# Nanobody substitutions against a bacterial DUF882 domain-containing protein

The target was a bacterial DUF882 domain-containing protein.

Target sequence: MPSLSPHFRLEELACRCGCGGEAQPEILANLTRVVLMLERVRLAIGHKPIRITSGYRCAKHNKAVGGRPQSLHLTGRAADIQVDDLLPSQLQAIVIKSVPEAHGIGRHARFTHLDVRGFRLIFDYS

Starting nanobody (the binder), numbered sequentially along the chain: QVQLVETGGGLVQPGGSLRLSCTASGFTLPILLMTWYRQAPGKQRELVAVILVINGYTNYTDSVRGRFTISRDNTKNMVYLQMNSLKPEDTAVYYCNVNGSDSWGQGTQVTVSS

The predicted pose of the binder on its target:
Amino acid sequence: MPSLSPHFRLEELACRCGCGGEAQPEILANLTRVVLMLERVRLAIGHKPIRITSGYRCAKHNKAVGGRPQSLHLTGRAADIQVDDLLPSQLQAIVIKSVPEAHGIGRHARFTHLDVRGFRLIFDYS
Amino acid sequence: QVQLVETGGGLVQPGGSLRLSCTASGFTLPILLMTWYRQAPGKQRELVAVILVINGYTNYTDSVRGRFTISRDNTKNMVYLQMNSLKPEDTAVYYCNVNGSDSWGQGTQVTVSS
């Protein structure tokens, strides 16, 4: 799988069902915007590795995991992430303070949703 | 300031060739992806080809695969589109883009007509 950026490969953002839909040109363009944002997150957290738990989701996989029909994962504009050395709340606070390139920021107890929707929106998963 | 300048369009007969060029300047973030789009009258802008900067990986929409080749000049932030075996259906304004951004140039007109 080709690299999208210095620290992120396309494989890391691929649909977990294995369909290969992330290689579609439009999805690839959107994922490039996501990894540019994630490179900024990486800088803000002191170059710590970022684990991507979900990137692009095809329609079938999105439904199978209970994703919303209008999820930005469907178009490759979002990623759910974790950083092993940080609590999700610590990561979320850093991104909110220091990473304007992260547009939507979803606060979850076990992971952080980040996206490039075009405007700042901070929300909780409950 | 972000600037995208497309050149190389023109009028060509079916089966002919054209080479488009694009210069990208004014970006503050690293360029990771360069793309060509096209827009025919009355239609939405559609993606044609992509190239990843870091490793040169390319991909194409199905209608141009095997006929069009995207390439870049690493030293000048330039991207090219070699268009061979042109068809009337390829008639459109062609635009380049970097990083999937919302920044656009004026484009370059390609007209394929007998």

All structures and binding outcomes here were computed, and none was tested by experiment.

## 1. Pro30Trp

Pro30, in the binder's CDR1 loop, only grazed the target's Leu36. In the computational screen, Pro30Trp was predicted to leave binding about unchanged, so the starting design stayed. The tryptophan lay against the target's Pro6 and Glu39, but this extra contact brought no evident benefit.

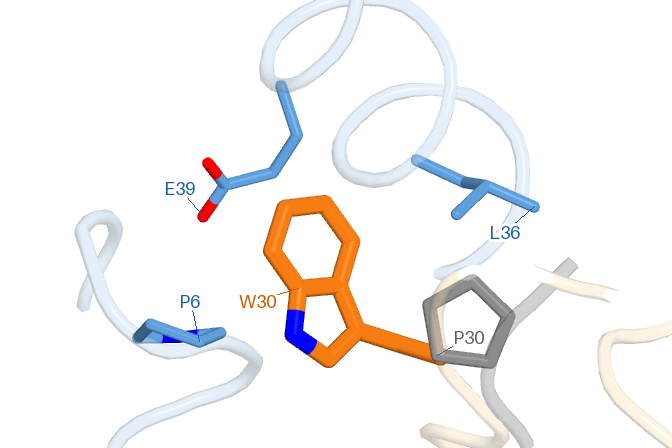
Pro30Trp near target Pro6, Leu36 and Glu39, with the old side chain gray, the new one orange and target residues blue. Throughout, dashed lines are the polar contacts of just the one model drawn; the text goes by what most predictions agree on, which may be fewer bonds.

## 2. Ser101Thr

Ser101, in the binder's CDR3, had no stable contact with the target. Predicted affinity came out essentially flat for Ser101Thr, and proceeding variants kept serine. Threonine made no lasting contact either, so its extra methyl group probably had nothing to pack against.

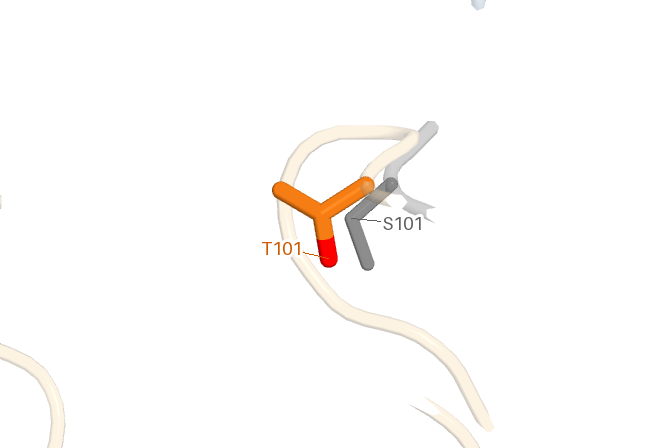
Ser101Thr, with no target residue close enough to be drawn.

## 3. Leu33Tyr

The binder's Leu33, in CDR1, rested on the target's helical residues Ala29 and Thr32. Leu33Tyr was expected to impair binding severely and was dropped. The variant could not be placed reliably on the target. Small side chains such as alanine and threonine let a partner come close to a helix, and a long aromatic ring may not have fitted the space left.

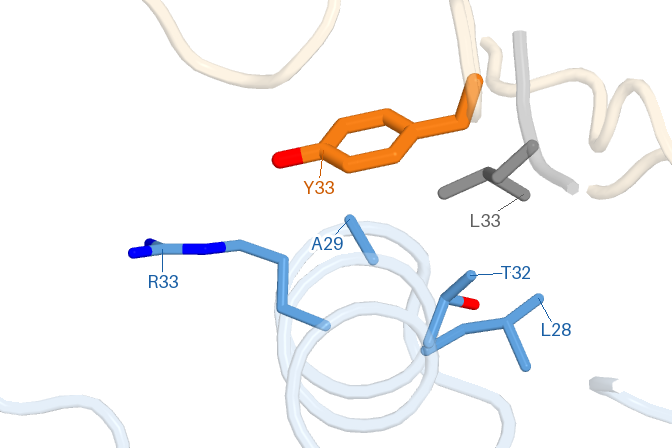
Leu33Tyr with target Leu28, Ala29, Thr32 and Arg33.

## 4. Gly100Ala

Gly100, in the binder's CDR3, just brushed the target's Arg33. With Gly100Ala, predicted affinity increased, and this variant became the best design so far. Alanine packed against both Ala29 and Arg33 of the target. Its methyl group probably filled a small gap, helped by the fact that arginine has a nonpolar stem beneath its charged tip.

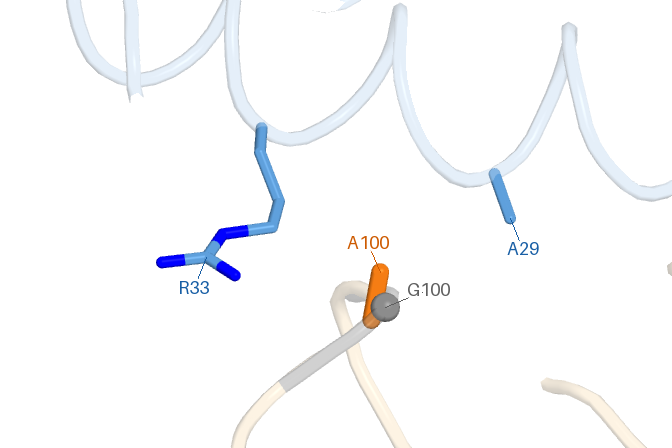
Gly100Ala with target Ala29 and Arg33.

## 5. Asn59Tyr

The binder's Asn59, in CDR2, hydrogen-bonded to the backbone of the target's Ala23 and lay against its Pro25. Asn59Tyr greatly destabilized the modelled complex, so asparagine stayed. No trustworthy binding arrangement emerged. Tyrosine can form hydrogen bonds too, but its hydroxyl sits much farther out, so it probably could not replace the short amide without crowding the target.

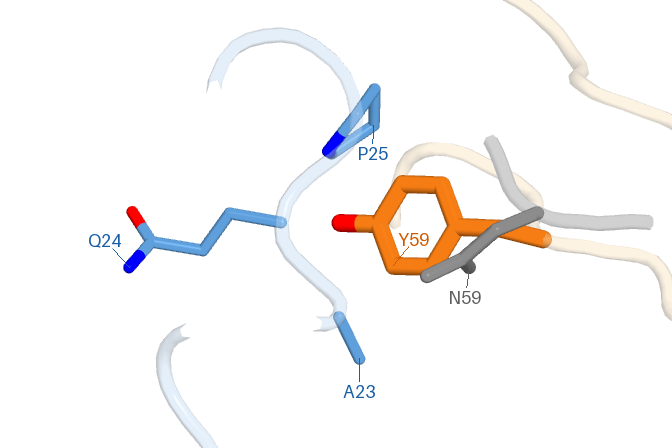
Asn59Tyr with target Ala23, Gln24 and Pro25.

## 6. Asn99Arg

Asn99, in the binder's CDR3, packed against the target's Leu36. The screen predicted much weaker binding for Asn99Arg, which was discarded. The arginine only skimmed the target's Arg33. Elsewhere, binder Leu32 lost contact with target Ser5, and binder Ala100 with target Ala29. A long, positive side chain beside another arginine may have pushed the surfaces apart, which would explain why the losses spread.

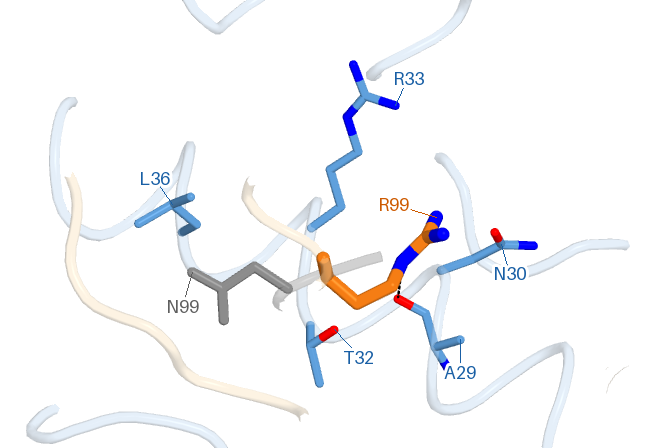
Asn99Arg with target Ala29, Asn30, Thr32, Arg33 and Leu36.

## 7. Leu52Arg

The binder's Leu52, in CDR2, sat against Pro2 and Leu4 in the target's N-terminal loop. Predicted affinity fell sharply with Leu52Arg, and leucine was retained. The variant had no dependable modelled position on the target. Proline and leucine offer a nonpolar surface, where a buried charge would probably lose its surrounding water without finding a partner.

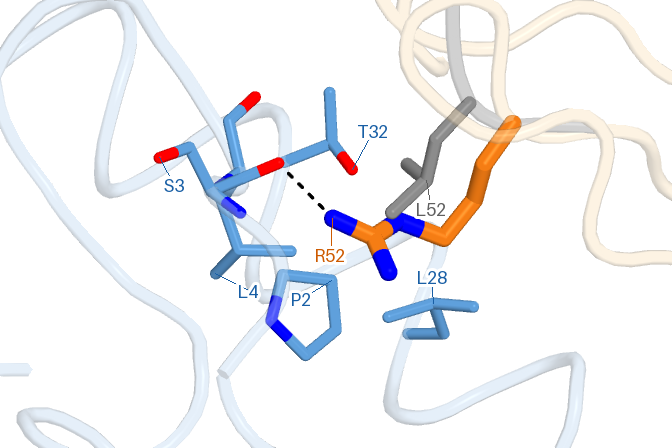
Leu52Arg with target Pro2, Ser3, Leu4, Leu28 and Thr32.

## 8. Ile54Val

Ile54, in the binder's CDR2, touched the target's Ser3. Ile54Val was not expected to move binding appreciably, and isoleucine stayed. Valine, one carbon smaller, made only glancing contact with the target's Pro2 and Ser3. That the looser fit was tolerated suggests that little depended on this carbon.

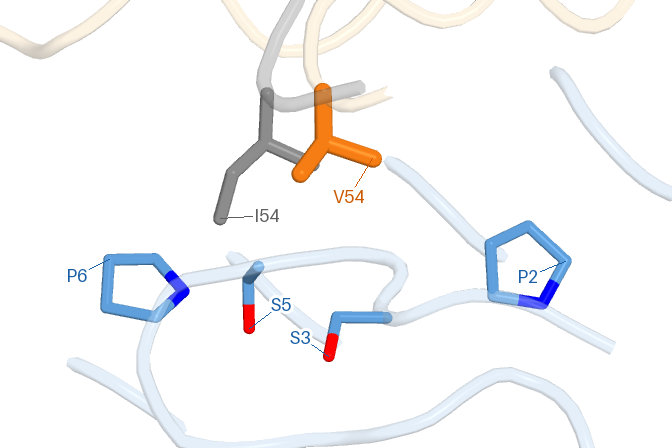
Ile54Val with target Pro2, Ser3, Ser5 and Pro6.

## 9. Val50Ala

The binder's Val50, in CDR2, packed against the target's Pro25. For Val50Ala, computed affinity dropped far below that of the best design so far, so valine was kept. Alanine made no persistent contact with the target. Removing two methyl groups probably left a cavity beside the proline ring, making a small trim far costlier here than at binder position 54.

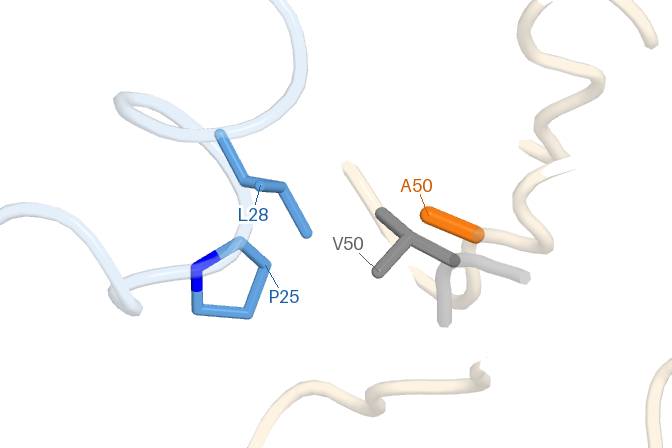
Val50Ala with target Pro25 and Leu28.

## 10. Leu33His

This variant returned to the binder's Leu33, which lay on the target's Ala29 and Thr32. Leu33His left the predicted complex much less stable and was not kept. As with tyrosine, no convincing placement was found. Histidine is smaller than tyrosine, so length alone was an unlikely explanation. Both have flat rings with polar atoms, and this surface seemed to prefer a branched, nonpolar side chain.

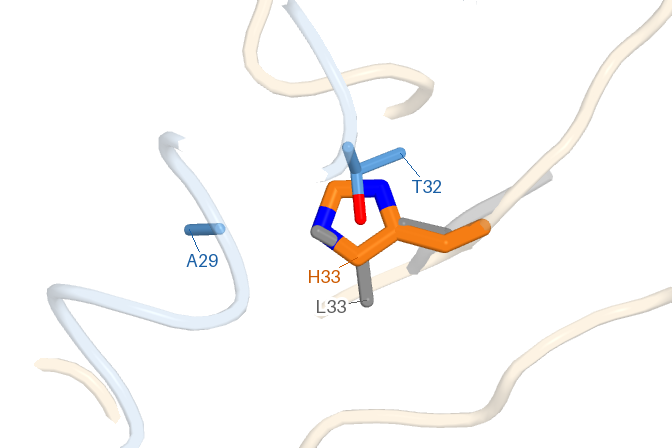
Leu33His with target Ala29 and Thr32.

## 11. Leu29Glu

Leu29, in the binder's CDR1, made no consistent contact with the target. Leu29Glu was predicted to strengthen binding and joined Ala100 in the best design so far. The glutamate formed a salt bridge with the target's Arg33, and binder Asn99 gained contact with target Thr32. Replacing an unengaged nonpolar side chain with a complementary charge probably helped secure the binder against the helix.

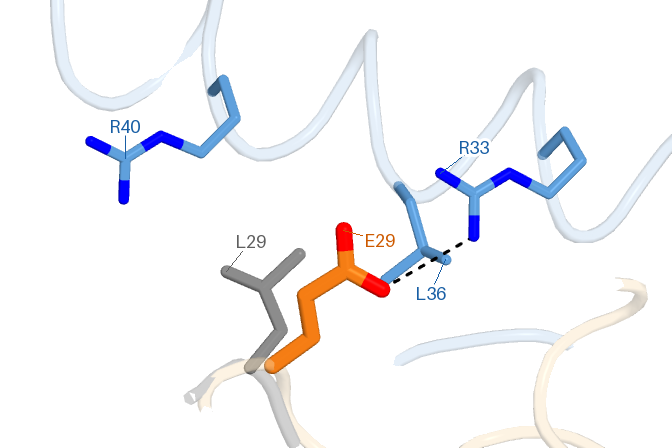
Leu29Glu with target Arg33, Leu36 and Arg40.

## 12. Ala100Ile

The binder's Ala100 nestled against the target's Ala29 and Arg33. Ala100Ile sent predicted affinity steeply down, so alanine remained. Isoleucine still touched target Ala29 but no longer packed against Arg33, and binder Asn99 lost its contact with target Thr32. The gap that accepted a methyl group was apparently too small for a branched side chain.

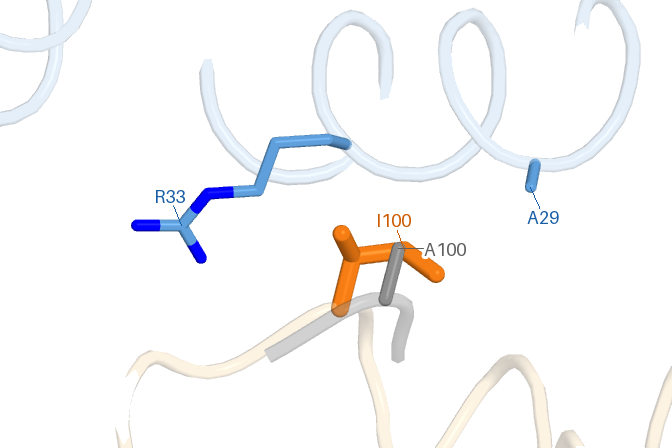
Ala100Ile with target Ala29 and Arg33.

## 13. Asn55Gly

Asn55, in the binder's CDR2, lay against the target's Pro2 and hydrogen-bonded to the backbone of its Ser3. Asn55Gly was expected to improve binding greatly and was carried forward alongside Glu29 and Ala100. Glycine itself made no stable contact. Binder Ile54 gained contact with target Pro6, while binder Leu32 lost it with target Thr32. These changes did not readily explain so large a gain. Glycine allows backbone angles that are difficult for other residues, so it may have let the loop settle with less strain.

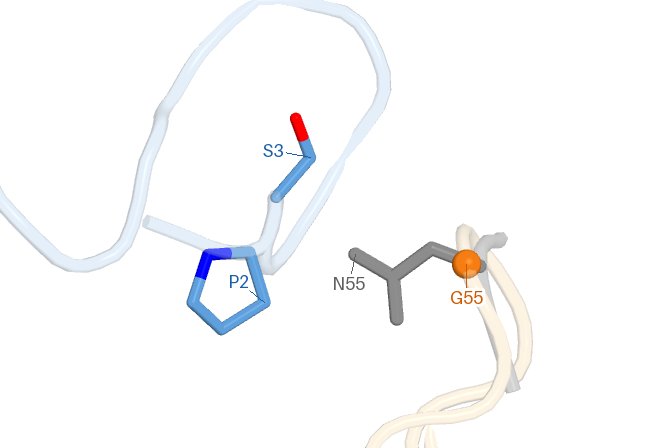
Asn55Gly with target Pro2 and Ser3.

## 14. Asp102Ser

Asp102, in the binder's CDR3, did not steadily touch the target. With Asp102Ser, computed affinity roughly matched that of the best design so far, which stayed as it was. Serine also made no lasting contact, so the negative charge here probably contributed little.

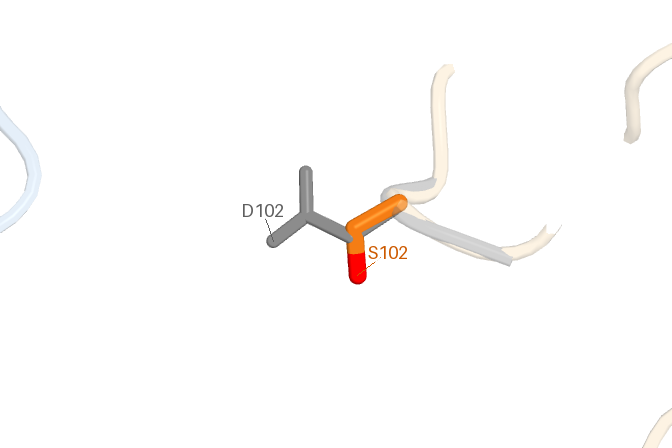
Asp102Ser, with no target residue close enough to be drawn.

## 15. Ala100Ile with Gly55 present

The binder's Ala100 still packed against the target's Ala29 and Arg33 when Ala100Ile was tried in the design carrying Gly55. The substitution strongly destabilized the modelled complex and was again dropped. This time isoleucine touched both target residues, yet binder Asn99 once more lost target Thr32. That repeated loss suggests that the added bulk held the neighboring residue away from the helix, even when isoleucine's own contacts survived.

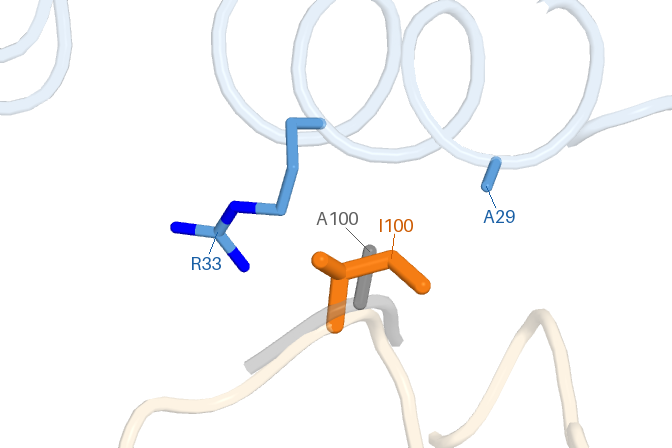
Ala100Ile with target Ala29 and Arg33.

## 16. Tyr57Arg

The binder's Tyr57, in CDR2, spanned the target's Pro2 and Leu28. The screen predicted weaker binding for Tyr57Arg, and tyrosine stayed. Arginine kept the contact with target Pro2 but lost Leu28. A narrow, flexible, charged side chain probably covered these two nonpolar residues less well than a broad ring.

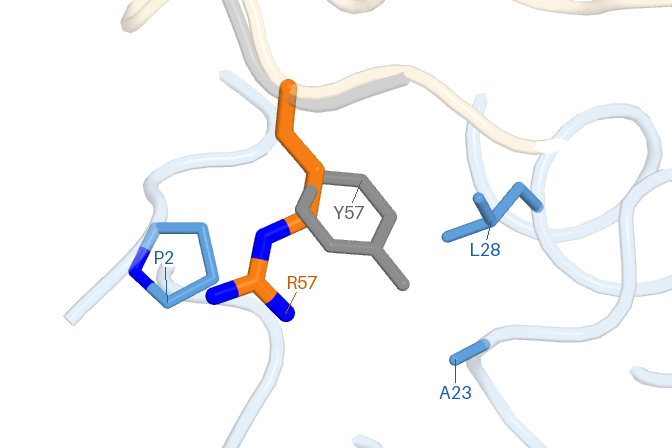
Tyr57Arg with target Pro2, Ala23 and Leu28.

## 17. Glu29Asp

The binder's Glu29 formed a salt bridge with the target's Arg33. Predicted affinity held about level with Glu29Asp, so glutamate was retained. The shorter aspartate paired with the target's Arg40 instead and packed against its Leu36. With two arginines within reach, negative charge appeared to matter more than side-chain length.

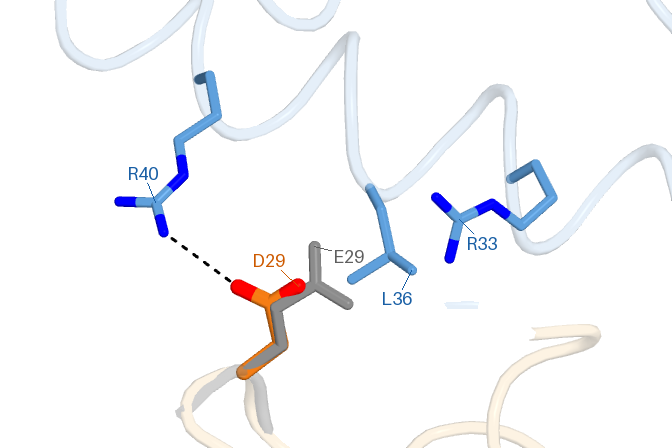
Glu29Asp with target Arg33, Leu36 and Arg40.

## The final design and what the target wants

The best design overall carried Leu29Glu/Asn55Gly/Gly100Ala. It was predicted to bind far better than the starting nanobody, and its interface was modelled with confidence.

Final sequence: QVQLVETGGGLVQPGGSLRLSCTASGFTEPILLMTWYRQAPGKQRELVAVILVIGGYTNYTDSVRGRFTISRDNTKNMVYLQMNSLKPEDTAVYYCNVNASDSWGQGTQVTVSS

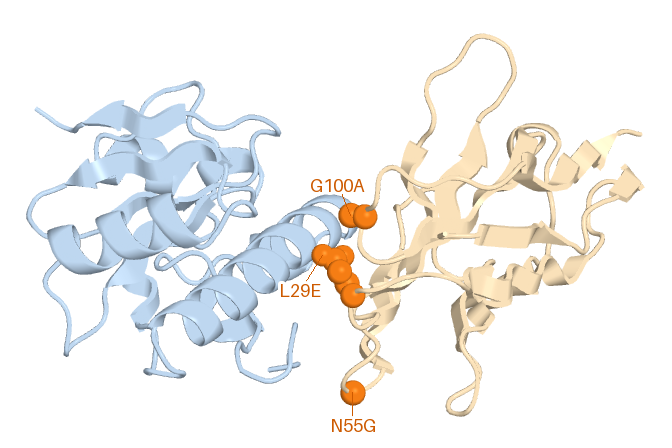
The whole final complex, with the target pale blue, the binder pale orange and the side chains that differ from the start as orange spheres.

Along the target's helical surface, the predictions favored a close fit. Binder Leu33 supplied a branched, nonpolar side chain for target Ala29 and Thr32, and binder Ala100 a single methyl for Ala29 and Arg33. The binder's compact, neutral Asn99 packed against target Thr32 and Leu36 and made a backbone hydrogen bond with Arg33. An acidic residue at binder position 29 complemented the nearby arginines.

Around target Pro25, the predictions favored binder Val50 for nonpolar packing and Asn59 for its hydrogen bond to the target's Ala23 backbone. Near the target's N-terminus, they favored binder Leu52 against Pro2 and Leu4, the ring of Tyr57 across Pro2 and Leu28, and glycine at position 55. Binder Leu32 and framework Leu47 also touched the target but were never varied.

On the binder, the predictions argued against polar rings at position 33, tyrosine at 59, a cut to alanine at 50, isoleucine's bulk at 100, and arginine at 52, 57 or 99. The substitutions tried at 30, 54, 101 and 102 made little difference. Overall, the predictions favored side chains matched in size and charge to the surface they faced, and extra contact alone was no assurance of a better design.